The target is a YopX domain-containing protein from Paenibacillus, or possibly one domain of it: MKIYINNIQRDVDEGYVIDFVSSYGVGVATYIGEKPAPNKECFVEVDIEGVLRWGEDIEKCSAKLYKIEKLGNLIWIYGTLESLDEDGYAILRIGESIVSLETSGQNFPIGSNIKVKSSNVKLYDVGY

The starting binder is a nanobody of 124 residues: QVKLEESGGGSVQTGGSLRLTCAASGRGSSFFNMGWFRQAPGKEREFVSGINKKGRIAGYADSVKGRFTISRDNAKNTVDLQMNSLKPEDTAIYYCAALYRPDLATDPDDYKYWGQGTQVTVSS

The two are predicted to dock like this:
């Protein structure tokens, strides 16, 4: 996913909490790795840490949307459930990008439009 | 800053077993993808196996399938390679490697972070 880093909010043990802009909207996440340059474009992989509960952290969405929304330090990621394995490993499609999810509970059907909330999003620099 | 350290290497007889451990430490060491490569004398570095942060195994080299098992402990920030039924052909320096991106990478040129390597020697 291509992002623009607006600013670094703070340093943490795992990396840097940043505000970012993407073609899908604005967000907040922890950038993992070396200190990123603010006000610069970069390419990242998006990871949502922790086990997400169907019907709690993952909700059905009535419309097909590819969107990221920020609400304080919480973000919502909107997409399509592209795949789900027997062990709860899922792929969220958001436009040309994917996000891998660890899930538990009773899932929605594959192909469902969903939204995922988290305050524990990690961004991994692809190395450009 | 970021450090990958291999341990568990050594000498073993044909048919023996070894367990290699790679420990990642330092700021930003929560790599998404970690794996094992090996380099035998006079050969190029080859992919052995990889595992991501979600526990998905990237695969095994054909020469080690059914004999080697990769595993990961995110709490310890370690990746292990259990090597069973060892053969003289498994003799090599074994390298831990890591990268931040989640997709499968089997080309050593895609990996930015490397350990120093640990020698494995399998005698007849």
């Amino acid at each position: 996913m291509k992002i623009y880093i607006n600013n670094i909010q703070r340093d943490v043990d795992e990396g840097y909490v940043i505000d970012f802009v993407s073609s899908y909207g604005v967000g907040v996440a922890t950038y993992i790795g070396e200190k990123p340059a603010p006000n610069k474009e970069c390419f990242v992989e998006v990871d949502i840490e922790g086990v997400l509960r169907w019907g709690e952290d993952i909700e059905k969405c009535s419309a097909k949307l590819y969107k990221i929304e920020k609400l304080g330090n919480l973000i919502w990621i909107y997409g399509t459930l592209e795949s789900l394995d027997e062990d709860g490993y899922a792929i969220l499609r958001i436009g040309e990008s994917i996000v891998s999810l660890e899930t538990s509970g009773q899932n929605f059907p594959i192909g469902s439009n969903i939204k995922v909330k988290s305050s524990n999003v990690k961004l991994y620099d692809v190395g450009y | 800053q970021v450090k990958l350290e291999e341990s568990g290497g050594g000498s073993v007889q044909t048919g023996g077993s070894l367990r290699l451990t790679c420990a990642a430490s330092g700021r930003g060491s929560s790599f998404f993808n970690m794996g094992w490569f090996r380099q035998a004398p006079g050969k190029e570095r080859e992919f052995v196996s990889g595992i991501n942060k979600k526990g998905r195994i990237a695969g095994y080299a054909d020469s080690v399938k059914g004999r080697f098992t990769i595993s990961r402990d995110n709490a310890k920030n370690t990746v292990d390679l259990q090597m069973n039924s060892l053969k003289p052909e498994d003799t090599a320096i074994y390298y831990c490697a890591a990268l931040y991106r989640p997709d499968l990478a089997t080309d050593p040129d895609d990996y930015k972070y490397w350990g120093q390597g640990t020698q494995v020697t399998v005698s007849s």

Residues are numbered sequentially along each chain, without an antibody numbering scheme. All structures and changes in binding here are computed, and none has been checked by experiment.

The site spans target strands and loops rich in acidic residues. At the start, the binder's CDR1 uses Arg27 to reach target Val12, Gly15 and Tyr16, while Ser30 and Phe32 meet target Tyr124. In CDR2, Lys53, Lys54 and Arg56 between them form salt bridges with target Asp47, Glu49, Asp85 and Asp87. In CDR3, Tyr100 lies against target Ile32 and Gly33, and Pro102 against target Glu45. Each variant below carries replacements in the binder and is compared with the working design, the best one so far.

What happens to binding in the P102V, D103L variant?

Result: It likely goes up. In CDR3, Pro102 only rests against target Glu45, and Asp103 has no lasting contact. Val102 and Leu103 both form backbone hydrogen bonds to Glu45, and binder Arg101 gains a salt bridge with it, although CDR1 and CDR2 lose some polar contacts. Replacing proline frees a backbone NH, and removing aspartate may ease repulsion, but their effects cannot be separated. This becomes the working design.

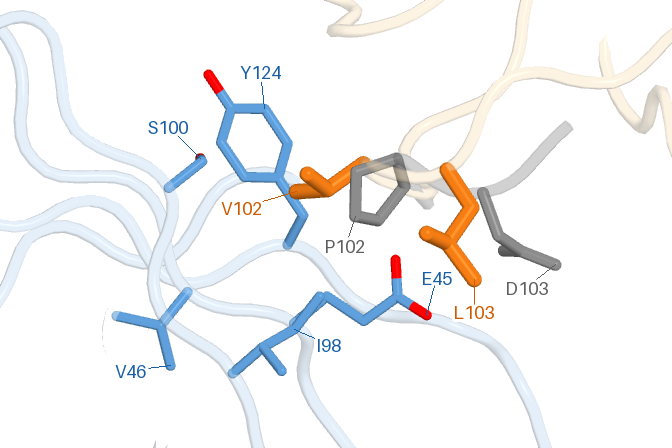
P102V and D103L near target Glu45, with old side chains gray, new ones orange and target residues blue. These views use one predicted model apiece and draw its polar contacts as dashes; some don't hold up in repeat predictions, and the text doesn't count them.

How is binding affected by Y100D?

Result: Negatively, by prediction. Tyr100 in CDR3 covers target Ile32, Gly33 and Tyr124, whereas aspartate reaches only Tyr124. Binder Lys53 also loses its hydrogen bond to that residue. A short, negative side chain probably makes a poor substitute for a broad ring on this acidic target. Tyr100 stays.

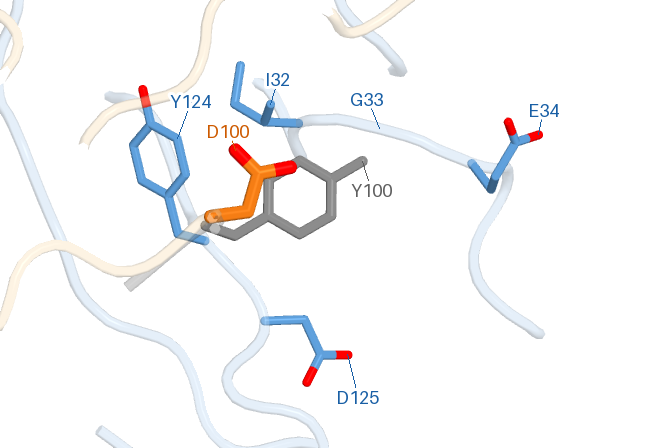
Y100D beside target Ile32, Gly33 and Tyr124.

Is there any binding benefit from R56T?

Result: None; it is a predicted liability. Arg56 in CDR2 forms salt bridges with target Asp85 and Asp87 and leans on Tyr89. Threonine, short and neutral, only grazes Asp85 and Tyr89, which suggests that this position needs reach and positive charge. Arg56 is retained.

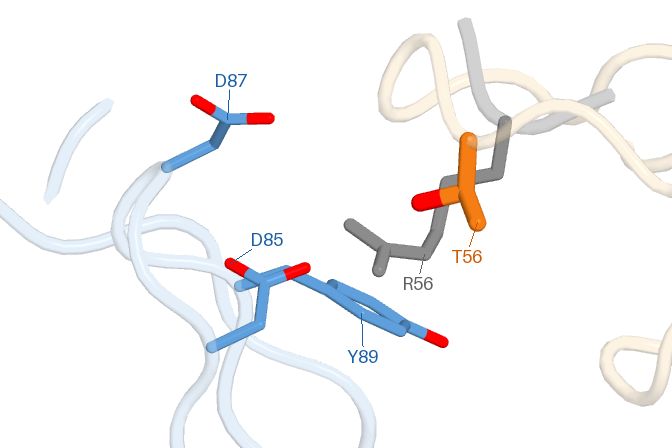
R56T beside target Asp85, Asp87 and Tyr89.

Relative to the working design, is the S30R variant a tighter or a looser binder?

Result: Neither; predicted affinity is about the same. Serine and arginine at this CDR1 position both just brush target Glu14, Ile32 and Tyr124. The added charge finds no steady partner, and the replacement is not kept.

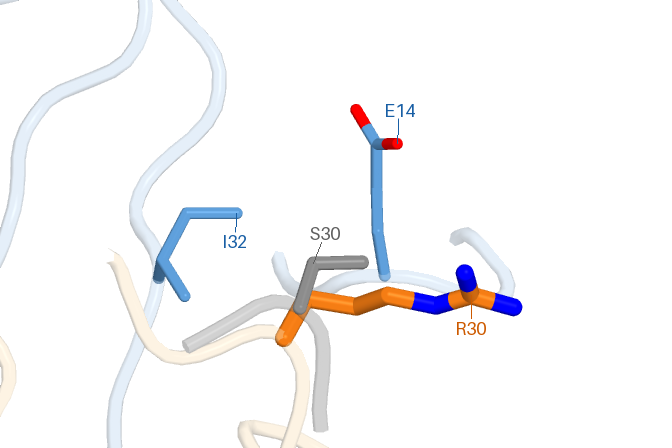
S30R near target Glu14 and Ile32.

What happens to binding in the Y100L variant?

Result: It likely goes down. Like aspartate, leucine keeps contact with target Tyr124 but gives up Ile32 and Gly33. New hydrogen bonds from binder Arg27 to target Gly15 and Tyr16 do not compensate. Since a neutral, hydrophobic side chain also falls short, the ring's size and shape seem to matter. Tyr100 stays.

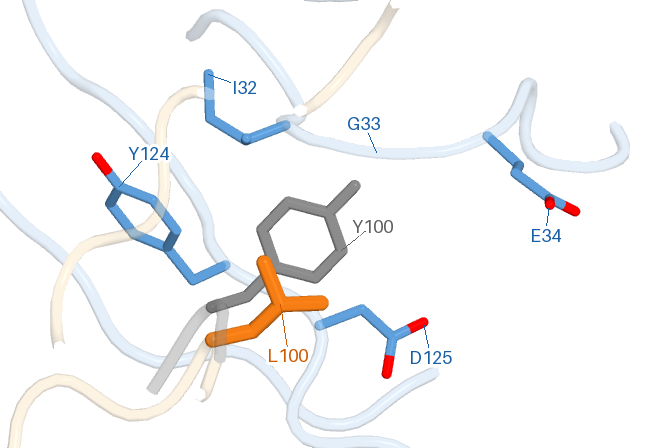
Y100L beside target Ile32, Gly33 and Tyr124.

How is binding affected by V102Y?

Result: It is predicted to weaken. Tyrosine spreads over target Glu45, Ile98 and Ser100, but the backbone hydrogen bonds from binder positions 102 and 103 to Glu45 both vanish. Binder Phe32 also leaves target Asp47, while Lys53 regains a salt bridge there. The bulky ring may push CDR3 out of register with the target strand. Val102 remains.

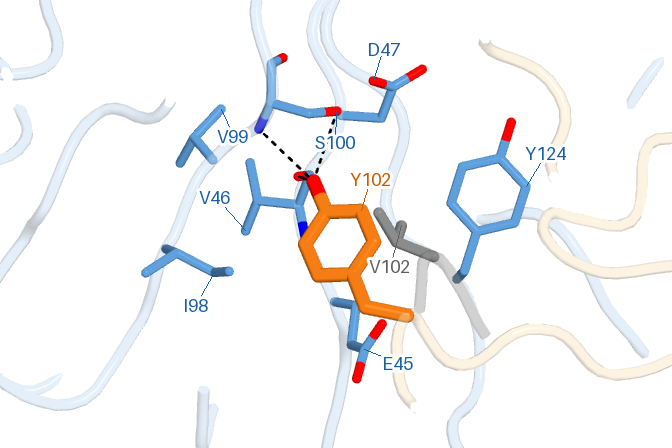
V102Y among target Glu45, Ile98 and Ser100.

Is there any binding benefit from V102I?

Result: Yes, a predicted benefit. Isoleucine preserves valine's backbone hydrogen bond and packing with target Glu45 and adds contact with Val46, Asp47 and Tyr124, though binder Leu103 loses its own hydrogen bond. One extra carbon on the same branched shape appears to fill the space without crowding it. Ile102 enters the working design.

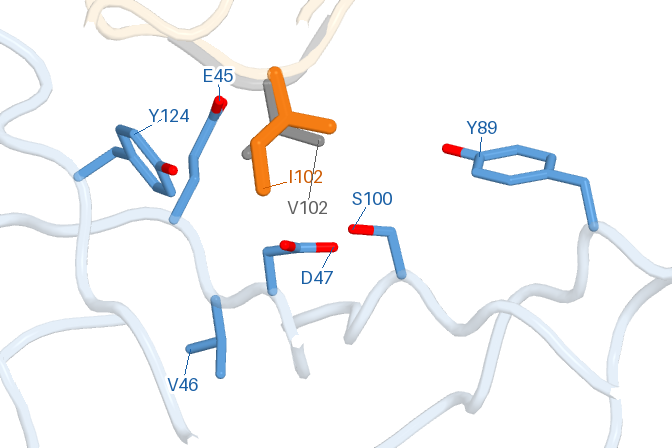
V102I beside target Glu45, Val46, Asp47 and Tyr124.

Is the K53V variant a tighter or a looser binder than the working design?

Result: Much looser, by prediction. Lys53 in CDR2 makes a salt bridge with target Glu49 and a hydrogen bond to Tyr124. Valine's side chain can do neither, which plausibly explains the drop, but the variant cannot be placed reliably on the target, so its contacts are unknown. Lys53 stays.

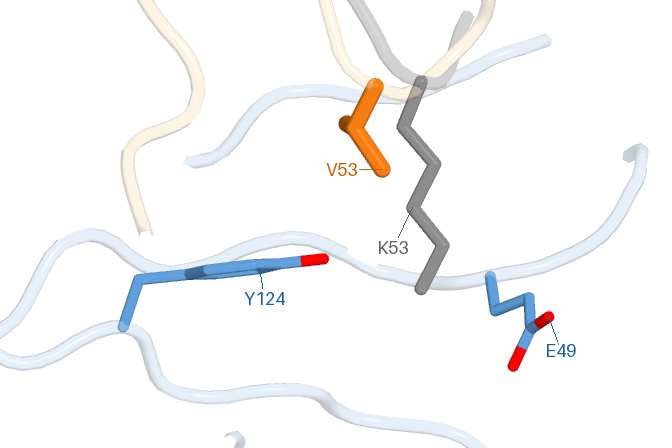
K53V with target Glu49 and Tyr124.

What happens to binding in the G28Y variant?

Result: It likely falls sharply. Gly28 in CDR1 lightly touches target residues 13 to 15, Ile32 and Gly33. With tyrosine, no dependable binding arrangement emerges. There may be no room for a ring, or the loop may need glycine's flexibility. Gly28 is retained.

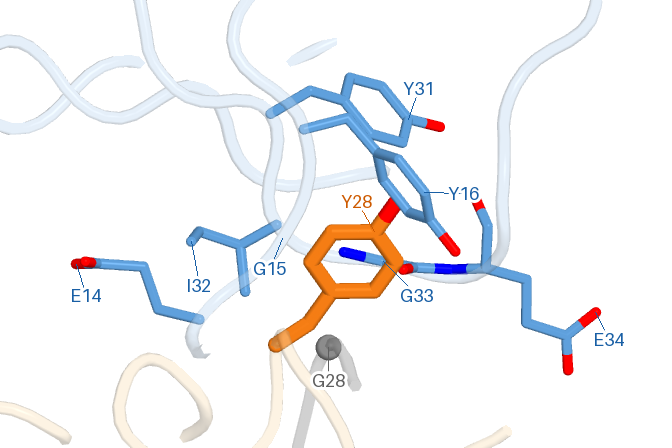
G28Y laid onto the earlier design's pose, near target Glu14, Gly15, Ile32 and Gly33.

How is binding affected by G26L together with R27Y?

Result: Very negatively, according to the prediction. In CDR1, Gly26 only skims target Asp13, but Arg27 lies against Asp11, Gly15 and Tyr16 and hydrogen-bonds to the Val12 backbone. Neither new residue holds a contact, and CDR3 loses several, including those with target Asp125 and Val126. Losing arginine is a plausible cause, though the leucine could also contribute. Neither replacement is kept.

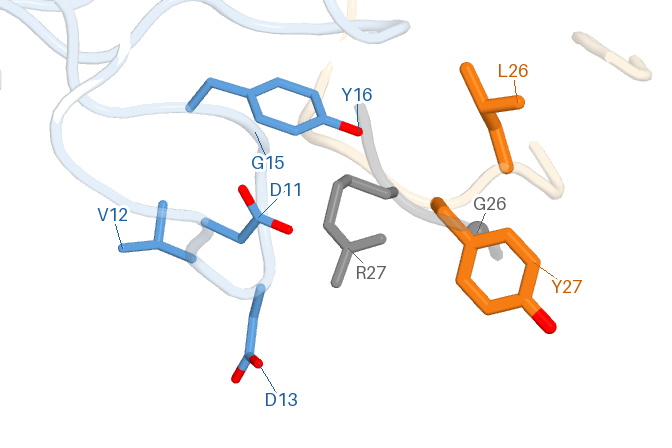
G26L and R27Y near target Asp11, Val12, Asp13, Gly15 and Tyr16.

Is there any binding benefit from I102N?

Result: None; weaker binding is expected. Asparagine loses isoleucine's backbone hydrogen bond to target Glu45 and its close packing, making only glancing contact with Glu45, Tyr89 and Ser100. Although similar in size, it is polar and lacks the branch next to the backbone that favors a strand shape. Ile102 stays.

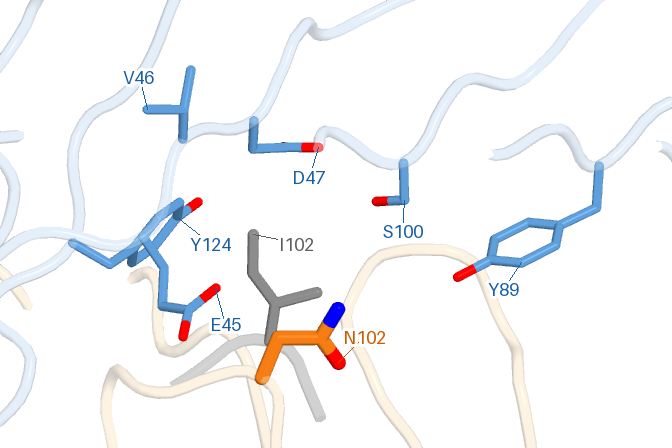
I102N among target Glu45, Tyr89, Ser100 and Tyr124.

Relative to the working design, does the R101N variant bind more tightly or more loosely?

Result: Neither; predicted affinity roughly matches. Asparagine at this CDR3 position still rests against target Glu45 and Val126 but loses arginine's salt bridge with Glu45. That bridge apparently adds little, perhaps because water competes for it. The working design keeps Arg101.

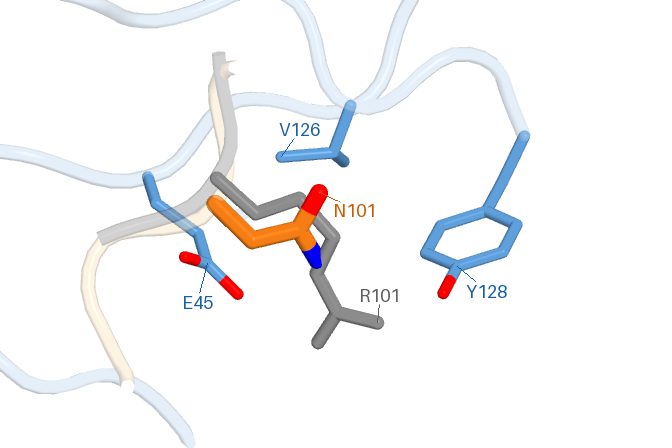
R101N near target Glu45 and Val126.

What happens to binding in the Y100I, L103V variant?

Result: It likely goes down. Val103 gains packing and a backbone hydrogen bond with target Glu45, which leucine scarcely contacts at this stage. Ile100, however, leaves target Ile32 and Gly33 and only brushes Tyr124 and Asp125. The earlier variants at position 100 point to the lost ring, but the effect of L103V alone is unknown. Both are set aside.

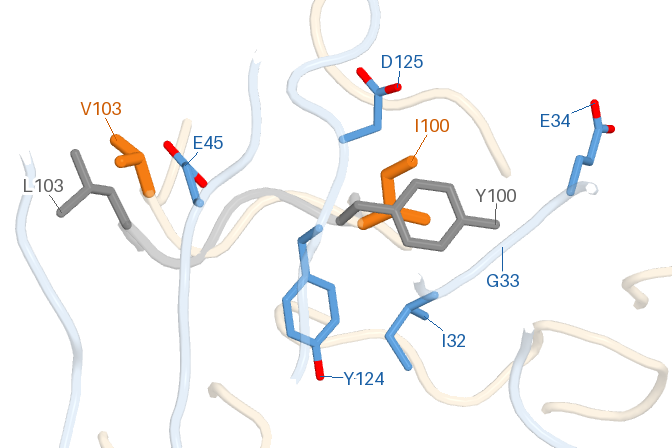
Y100I and L103V with target Ile32, Gly33, Glu45 and Tyr124.

How is binding affected by L99T?

Result: Positively, by prediction. Neither leucine nor threonine at this CDR3 position holds a contact with the target. Elsewhere, binder Leu103 gains packing against target Ile98, while Arg27, Arg101 and Tyr113 each lose a contact. These shifts do not explain the gain, which may come from the loop's shape. Thr99 joins the working design.

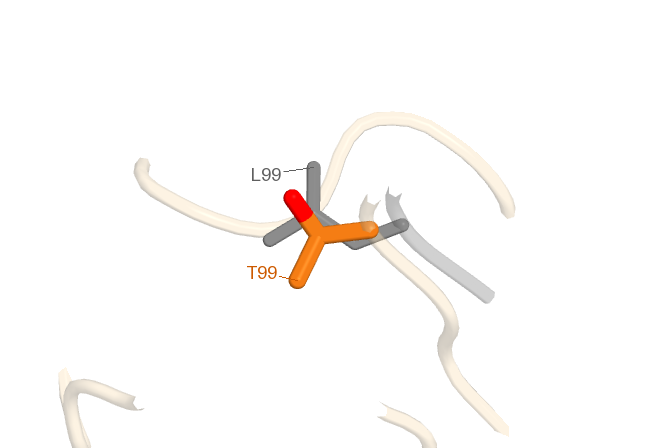
L99T, with no target residue close enough to be drawn.

Is there any binding benefit from K54V?

Result: No, it is a predicted liability. Lys54 in CDR2 forms a salt bridge with target Asp47, hydrogen-bonds to the Ile48 backbone and lies along Tyr89 and Ser100. Valine touches Tyr89 and Glu102 but makes neither polar interaction, so packing alone seems insufficient. Lys54 stays.

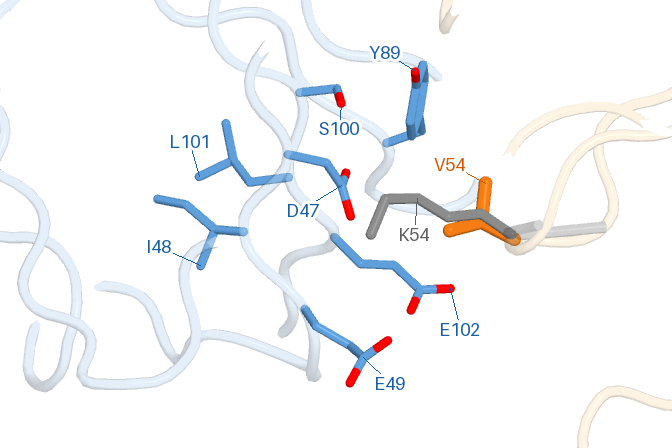
K54V among target Asp47, Ile48, Tyr89 and Glu102.

Is the R56K, I102V variant a tighter or a looser binder than the working design?

Result: Tighter, by prediction. Lys56 keeps arginine's salt bridges with target Asp85 and Asp87 and its contact with Tyr89. Val102 keeps its hold on target Glu45 and trades Val46 and Asp47 for Tyr124. Binder Arg27 and Lys54 gain contacts, while Lys53 loses its hydrogen bond to target Tyr124. Isoleucine outperformed valine earlier, so the gain may come from lysine or from the changed context, but neither replacement is isolated here. Both are carried forward.

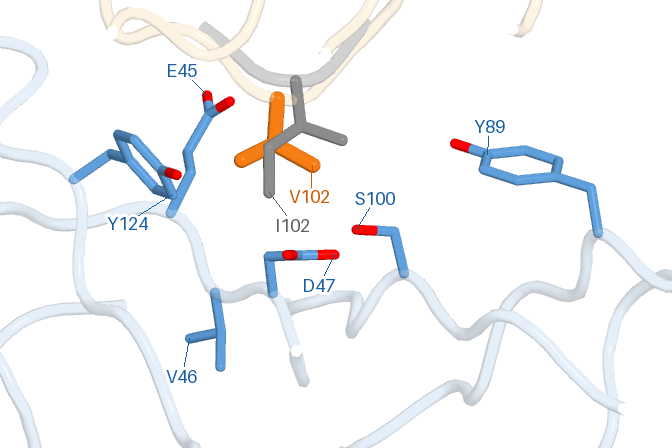
I102V beside target Glu45, Val46, Asp47 and Tyr124.

What happens to binding in the K54Y variant?

Result: It likely goes down. Tyrosine retains the hydrogen bond to the target's Ile48 backbone and packs against Tyr89 and Glu102, but it loses Ser100 and Leu101 and offers Asp47 a hydrogen bond in place of a salt bridge. Binder Lys53 picks up target Asp47 and Tyr124, without making up the loss. Together with K54V, this suggests that the charge belongs at position 54. Lys54 stays.

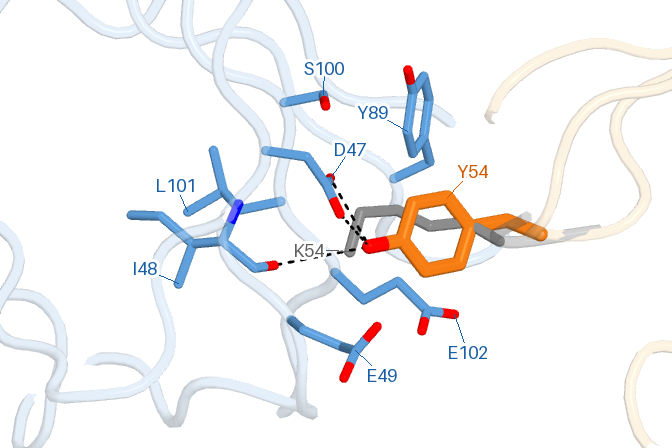
K54Y among target Asp47, Ile48, Tyr89 and Glu102.

The best design overall differs from the start by R56K, L99T, P102V and D103L. It is predicted to bind far better than the starting nanobody, with moderate confidence in the modelled interface.

Its sequence is: QVKLEESGGGSVQTGGSLRLTCAASGRGSSFFNMGWFRQAPGKEREFVSGINKKGKIAGYADSVKGRFTISRDNAKNTVDLQMNSLKPEDTAIYYCAATYRVLLATDPDDYKYWGQGTQVTVSS

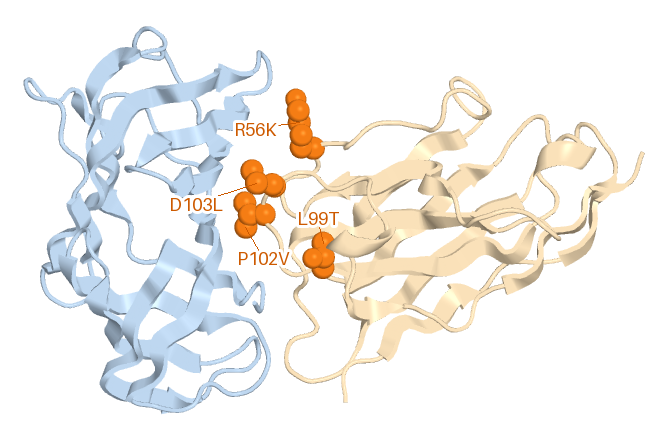
The final complex, with the target pale blue, the binder pale orange and the side chains that differ from the start as orange spheres.

For this target, the predictions favor long, positive side chains across CDR2: Lys53 toward target Glu49, Lys54 toward Asp47, and lysine or arginine at 56 toward Asp85 and Asp87. In CDR1, they favor keeping Arg27 against the target's Asp11 to Tyr16 stretch, with glycine at 28. In CDR3, they favor tyrosine at 100 to cover target Ile32, Gly33 and Tyr124, and valine or isoleucine at 102 with a backbone hydrogen bond to Glu45. Threonine at 99 seems to help indirectly, while leucine at 103 is supported only in combination.

The predictions argue against removing the CDR2 charges, adding bulk at 26 to 28, shrinking the ring at 100, or putting tyrosine or asparagine at 102. Positive charge at 30 or 101 makes little predicted difference, so even on this acidic surface its value appears to depend on placement.